The target was a Fido domain-containing protein from Halobacteria. Its binding site combined a helical surface, where hydrophobic and charged side chains lay close together, with neighboring loops.

Target sequence: MVDVEEFLTESNAIEDVHSECAFTDSFDAWTYLRQQRKLTHDVLQVAHEHILKNRQPEIAGHYRDIHVQIGGRRPPSPEVVKLAMTDLLEWRPMDPVRAVEWHIAFERIHPFADGNGRIGRLVYLWHCVEHLDAEPILWRATDREGYYALFDSEISIPDSPDHGTDL

Starting binder, an 89-residue miniprotein: MFRKIDPDNVDSIIEFLEEAGPDDYRRPFFLAIDFIFDNDNEENLKKLAKFIKKTPIFPEERKKRLLEILEIVLESLDDDDDDDDEEEE

Predicted complex (target, then binder):
């Protein structure tokens, strides 16, 4: 049985975020998200706003309008972000393995300018707990490298020294 | 299951997609999107488009989406070219 507070604490710690205020913001996002029946663009953006409103209000709740790179990869251009997210949001994972695959796909789209790791892990938790009635994998900051390895399994990355930082 | 897809070699993603079954097309679908944006090569993207048009592994809605994204990306590559194709109007 997973402790939601522990999950959110570790999710923030993966991003080197340790403050009680950041935890409260993540927990507020969780409380909002678990009241929702369906994951829509608006629901995702409101959850993201909760996570970032106090630290980066200028980007909170908005899909990015900039090009980004993650560990030497180029996620979709800004004009494609909403198209790719539309298809992802139509996918309801039917088991815990698909919930992980959904999470990987989310992080590869990278729809926000920042906070993608925290919001992506929040949605993974929601899929496991609220849809699947299943125990989530607890990804820990002490094994950050094992967590980031999820994103390398299907793509060759010969030159990616910064790979895990932008997740 | 660790497999490597070379972002510089379109045949590697095509081979991976050919190994995917139609029962679980969603992971391959999002990997195709990822490959499209990691690849600046117009010839590779056109080859991928031809494959996507013919392959049976994606539902028609997903095929249309991939082709739409490919068109957006291919048009963006043409707009960024320094080719001398200015109109004389």
């Amino acid at each position: 049985m997973v402790d939601v507070e522990e999950f959110l604490t570790e999710s923030n710690a993966i991003e080197d975020v340790h403050s009680e205020c950041a935890f409260t913001d993540s927990f507020d996002a969780w409380t909002y998200l678990r009241q929702q029946r369906k994951l829509t663009h608006d629901v995702l953006q409101v959850a993201h706003e909760h996570i970032l409103k106090n630290r980066q209000p200028e980007i909170a709740g908005h899909y990015r309008d900039i090009h980004v790179q993650i560990g030497g990869r180029r996620p979709p251009s800004p004009e494609v972000v909403k198209l790719a997210m539309t298809d992802l949001l139509e996918w309801r994972p039917m088991d815990p393995v698909r919930a992980v695959e959904w999470h990987i796909a989310f992080e590869r789209i990278h729809p926000f300018a920042d906070g993608n790791g925290r919001i992506g892990r929040l949605v993974y938790l929601w899929h496991c707990v609220e849809h699947l009635d299943a125990e989530p994998i607890l990804w820990r900051a002490t094994d950050r490298e094992g967590y980031y390895a999820l994103f390398d399994s299907e793509i060759s990355i010969p030159d990616s020294p910064d790979h895990g930082t932008d997740l | 299951m660790f497999r490597k897809i070379d972002p510089d070699n379109v045949d590697s993603i095509i081979e991976f997609l050919e190994e995917a079954g139609p029962d679980d097309y969603r992971r391959p679908f999002f990997l195709a999107i990822d490959f499209i944006f990691d690849n600046d090569n117009e010839e590779n993207l056109k080859k991928l488009a031809k494959f996507i048009k013919k392959t049976p592994i994606f539902p028609e809605e997903r095929k249309k989406r991939l082709l739409e994204i490919l068109e957006i990306v291919l048009e963006s590559l043409d707009d960024d070219d320094d080719d001398d194709d200015e109109e004389e109007e």

All structures and binding effects described here were predicted by computation, and none is an experimental finding. Each design was made by swapping binder residues in the best design so far, called the parent, and was compared with it.

The first design carried F30->L. In the binder's second helix, F30 lay against target residues D87, L88, W91, A105 and I109. Of the two, the parent was predicted to be the far better binder. The variant had no reliable bound arrangement. Leucine is hydrophobic but smaller than phenylalanine, and it probably could not cover this largely nonpolar patch as the flat ring had.

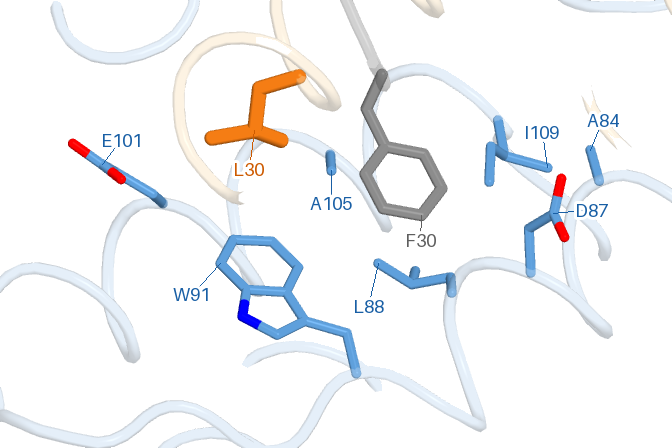
F30->L near target L88, W91, A105 and I109, with the old side chain in gray, the new one in orange and target residues in blue. Each close-up shows one of several predicted models, with close polar atoms joined by dashes; the description keeps to bonds found in a majority of the models.

The next design combined F2->Y + R3->M + E68->M. In the binder's N-terminal loop, F2 had no lasting contact and R3 only grazed target E154 and I155, while E68, in the fourth helix, rested on target L83. Predicted affinity declined steeply from the parent's. The variant could not be placed on the target with confidence, and the loss could not be assigned to any one swap.

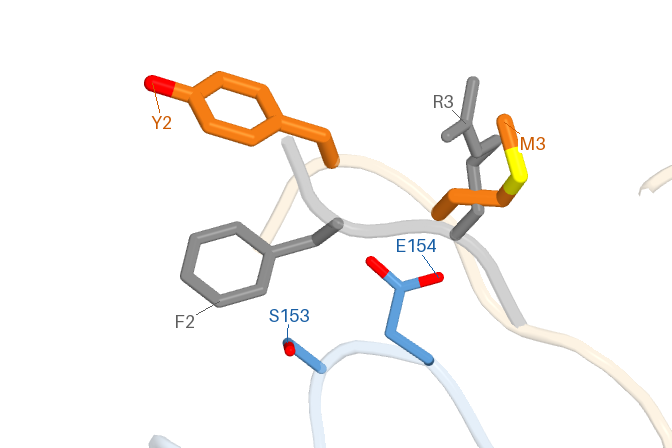
F2->Y + R3->M near target S153 and E154, with the variant laid onto the parent's pose.

F29->Y altered a second-helix residue that leaned against target D87. The swap favored predicted binding, and this design became the parent. Y29 kept the packing and added a hydrogen bond to D87, while binder F2 came to touch target S156. The likely benefit was that tyrosine preserved the ring and offered a hydroxyl to the nearby carboxylate.

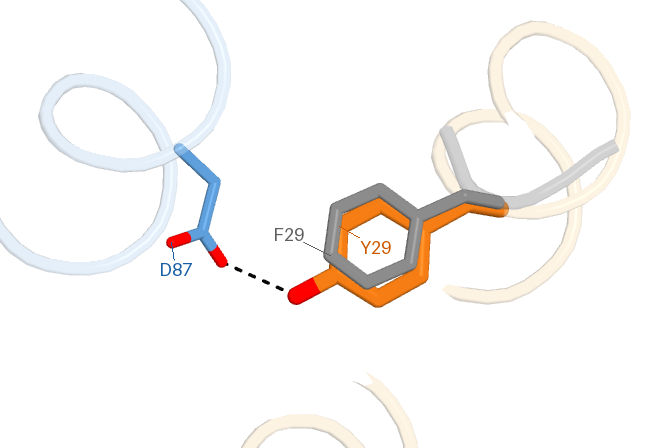
F29->Y beside target D87.

In the fourth helix, I72->Y replaced a side chain in contact with target E79 and V80. Between parent and variant, the predictions preferred the parent by a wide margin. Y72 formed a hydrogen bond to E79 but lost the packing on both residues. The new bond was apparently poor compensation for the fit of a compact, branched side chain.

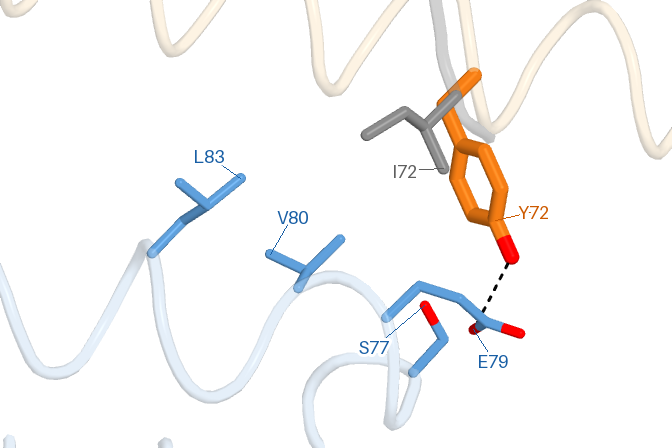
I72->Y among target S77, E79, V80 and L83.

R27->K changed a second-helix arginine that, in this parent, lay against target E101 and hydrogen-bonded to the backbone of target E154. Modelled affinity improved, and the swap was carried forward. K27 packed against both glutamates and formed salt bridges with them. Binder D34 also gained contact with target R108, while F2 left S156. Lysine's slimmer tip may have fitted better between the acids, although arginine had made the same bridges in the starting design.

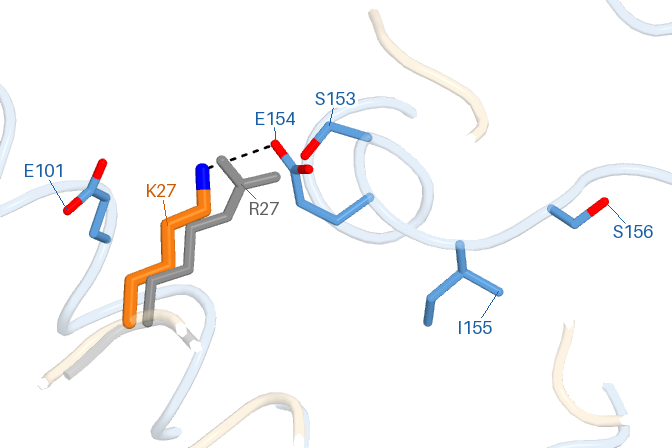
R27->K near target E101 and E154.

The following design carried D23->E + R26->Y + D38->Q. The binder's loop residue D23 had no persistent partner. In the second helix, R26 rested on target W91, and D38 formed a salt bridge with target R73 and a hydrogen bond to the backbone of target R74. Together the swaps favored computed binding, and all three passed into the new parent. E23 remained free, and Y26 stayed on W91. Q38 gave up the salt bridge but kept the backbone bond and packed along both arginines, while binder I5 and L31 gained contact with target I155. Aromatic packing on tryptophan and the longer reach of glutamine were both plausible benefits, but neither was tested alone.

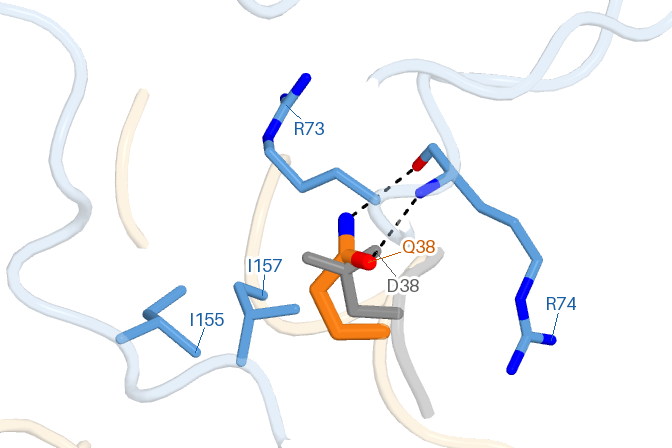
D38->Q with target R73, R74, I155 and I157.

M1->L + F2->N + F30->M paired changes at two unengaged N-terminal positions with replacement of the ring lying on target D87, L88, W91, A105 and I109. Of the two designs, the parent was expected to bind far better. L1 stayed free and N2 touched target P158, but M30 retained only A105. Among other shifts, the salt bridges from binder D40 to target R74 and from binder R62 to target E90 disappeared. Lost packing at position 30 was the likeliest cause, though this design could not isolate it.

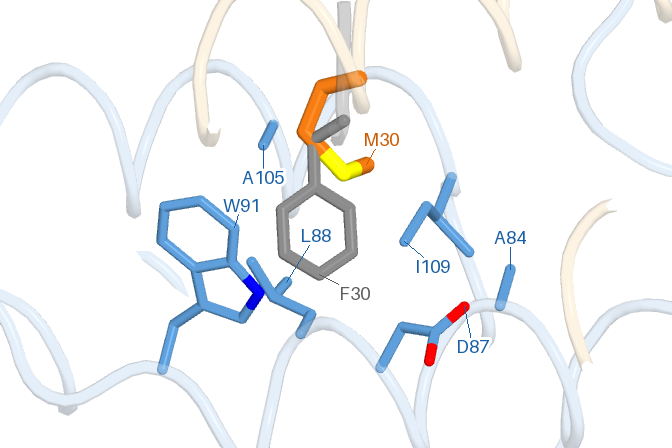
F30->M near target L88, W91, A105 and I109.

Another design combined K4->T + Y29->K + F37->K. The binder's K4 only brushed target S153, E154 and S156, and Y29 packed against and hydrogen-bonded to target D87. F37, in the second helix, covered target P75, P76, S77 and V80. Predicted affinity fell far below the parent's, and no dependable complex emerged. Replacing two interface rings with flexible, charged chains may have removed too much packing, but the individual effects were unresolved.

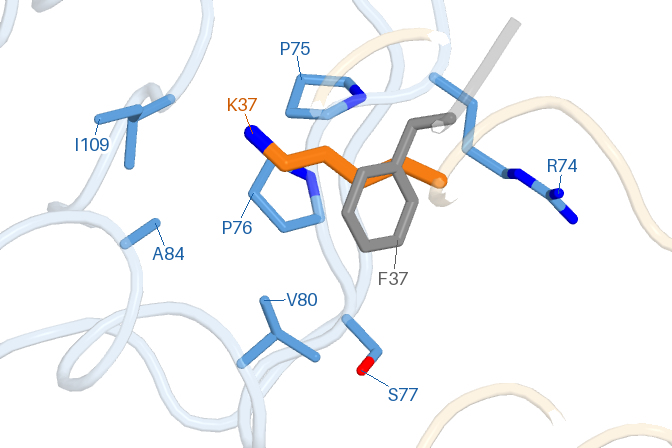
F37->K near target P75, P76, S77 and V80.

F2->N was then made alone, at a loop position with no sustained target contact. It had an essentially neutral influence on predicted binding, and the parent was retained. N2 was also unengaged, and the bridge between binder D40 and target R74 lapsed without evident cost. This swap was therefore unlikely to explain the earlier decline with M1->L + F2->N + F30->M.

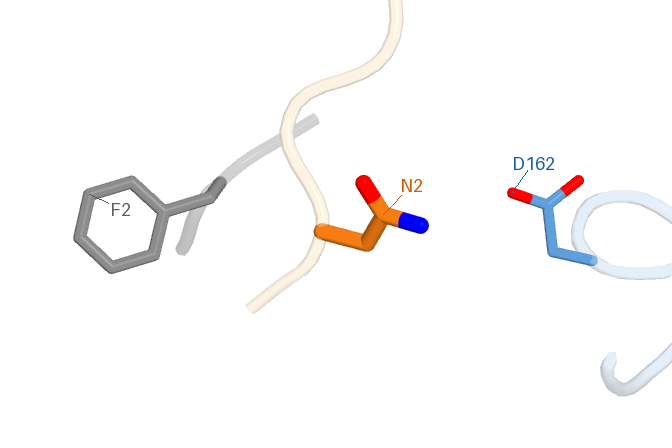
F2->N near target D162.

Y29->H + Q38->K + R65->K altered three interface residues. Y29 was hydrogen-bonded to target D87 and Q38 lay along target R73 and R74, while R65, in the fourth helix, packed on target L83 and D87 and formed a salt bridge with the latter. The better predicted binder was the parent, by far. H29 kept the hydrogen bond and also touched target W91, but K38 scarcely reached the arginines and K65 turned to target E90. The whole binder shifted, with F30 losing target D87 and I109 and F37 losing target P75. Repulsion between K38 and the arginines, or the loss of R65's hold on D87, could have contributed.

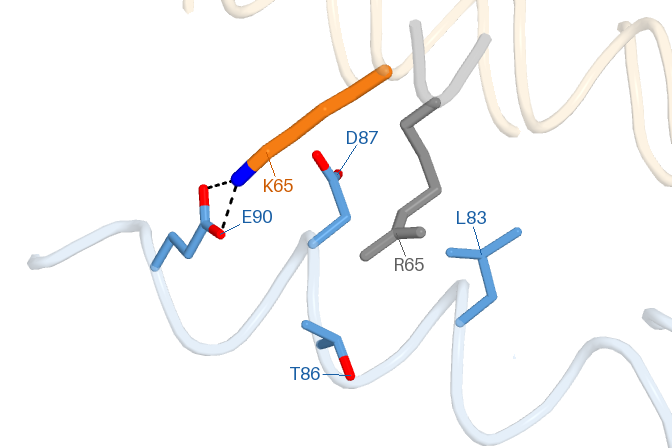
R65->K among target L83, T86, D87 and E90.

S76->E changed a fourth-helix residue with no regular partner on the target. Computed affinity showed no real departure from the parent's, and the swap was not kept. E76 came close to the like charge of target E79, a proximity apparently tolerated at the edge of the interface.

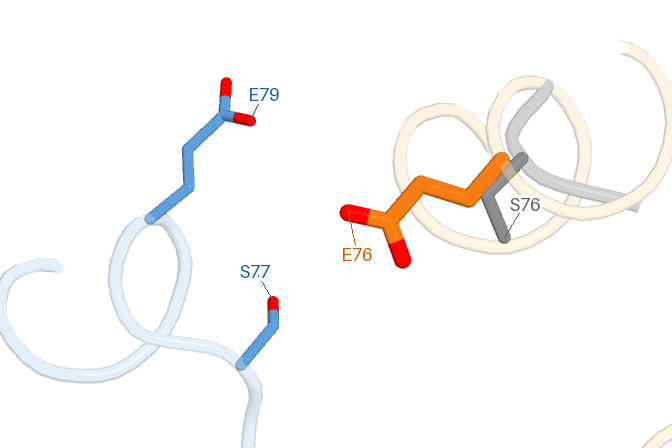
S76->E near target S77 and E79.

E60->K reversed a charge in the same helix, at a position that made no stable contact with the target. Its influence on modelled binding was about neutral, so the parent stood. K60 found no partner either, probably being too distant for its charge to matter. The bridge from binder D40 to target R74 again proved dispensable.

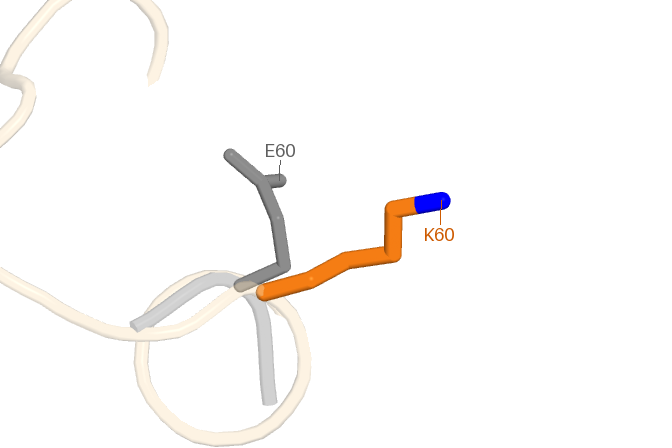
E60->K, with no target residue close enough to be drawn.

F30->M was next made alone, replacing the ring on target D87, L88, W91, A105 and I109. Of parent and variant, the parent was predicted to bind much more strongly. M30 reached only A105 and I109, and new contacts from binder R62, R65 and I69 did not make up the difference. This swap was thus sufficient for a large decline. Taken with the leucine result, it suggested that the patch needed the breadth of a ring as well as hydrophobicity.

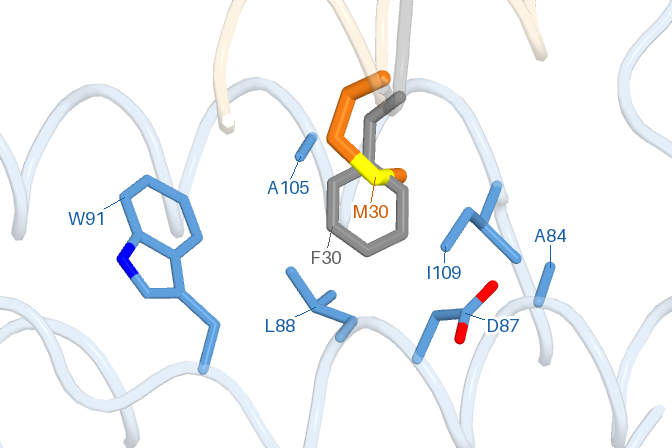
F30->M with target A84, D87, L88, W91, A105 and I109.

D6->N removed a charge from an N-terminal loop residue that had no lasting target contact. Predicted affinity stayed about level with the parent's, and the swap was dropped. N6 remained unengaged, which probably explained the indifference, although binder K4 came to touch target E154.

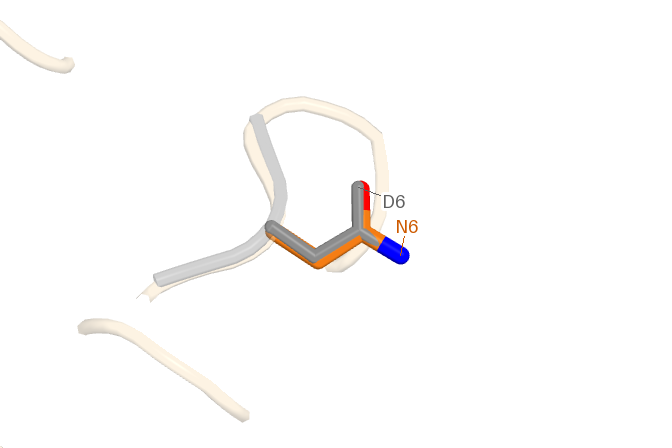
D6->N, with no target residue near enough to be shown.

D80->E lengthened an acidic fourth-helix side chain that did not engage the target. The swap was roughly neutral for expected binding, leaving the parent in place. Binder E80 likewise made no steady contact, so its extra methylene presumably had nothing to act on.

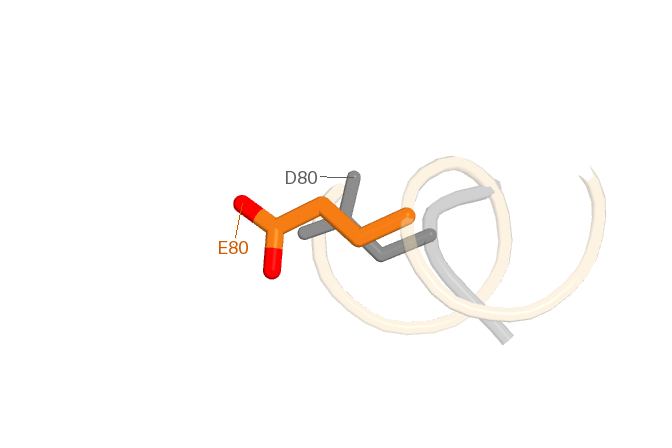
D80->E, with no target residue within drawing range.

P7->K replaced a loop proline that rested on target I155 and S156. Neither parent nor variant was clearly the better predicted binder, and the parent was kept. K7 formed a backbone-to-backbone hydrogen bond with S156 and packed on target I157 and P158, apparently trading one set of loop contacts for another of similar worth.

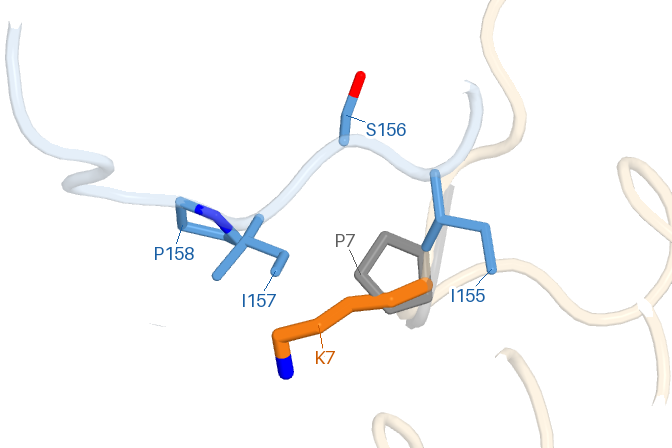
P7->K beside target I155, S156, I157 and P158.

The best design overall therefore carried D23->E + R26->Y + R27->K + F29->Y + D38->Q. It was predicted to bind far better than the starting design, and its interface was modelled with confidence.

Final binder sequence: MFRKIDPDNVDSIIEFLEEAGPEDYYKPYFLAIDFIFQNDNEENLKKLAKFIKKTPIFPEERKKRLLEILEIVLESLDDDDDDDDEEEE

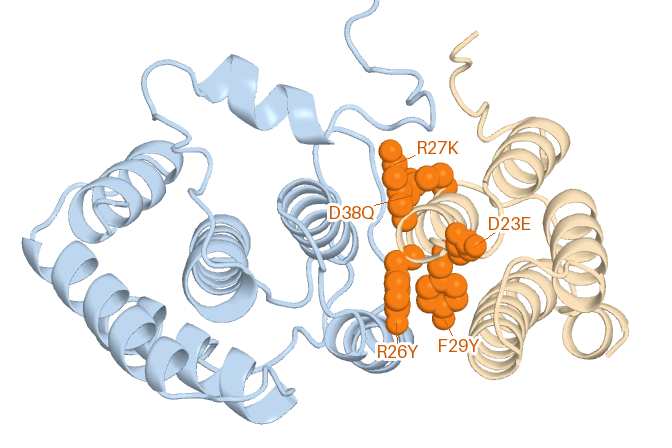
The final complex, with the target in pale blue, the binder in pale orange and side chains that differ from the start as orange spheres.

For this target, the predictions favored close nonpolar packing bordered by well-placed polar groups. The clearest preferences were for binder F30 on the target patch of L88, W91, A105 and I109, and for binder I72 against target E79 and V80. Single swaps also favored a hydroxyl-bearing ring at binder position 29, beside target D87, and lysine at position 27, between target E101 and E154.

Evidence from combined swaps was less direct. It supported binder Y26 on target W91, a ring at position 37 over target P75 to V80, neutral Q38 along target R73 and R74, and R65 paired with target D87. Binder I5, never varied, joined the target backbone at E154 and S156.

The predictions argued against leucine or methionine at binder position 30, tyrosine at 72 and, less certainly, lysine at 29, 37, 38 or 65. Single swaps at the peripheral positions 2, 6, 7, 60, 76 and 80 made little difference to predicted binding. A new hydrogen bond accompanied a predicted gain where the existing packing survived, as at position 29, and a large loss where that packing was given up, as at 72.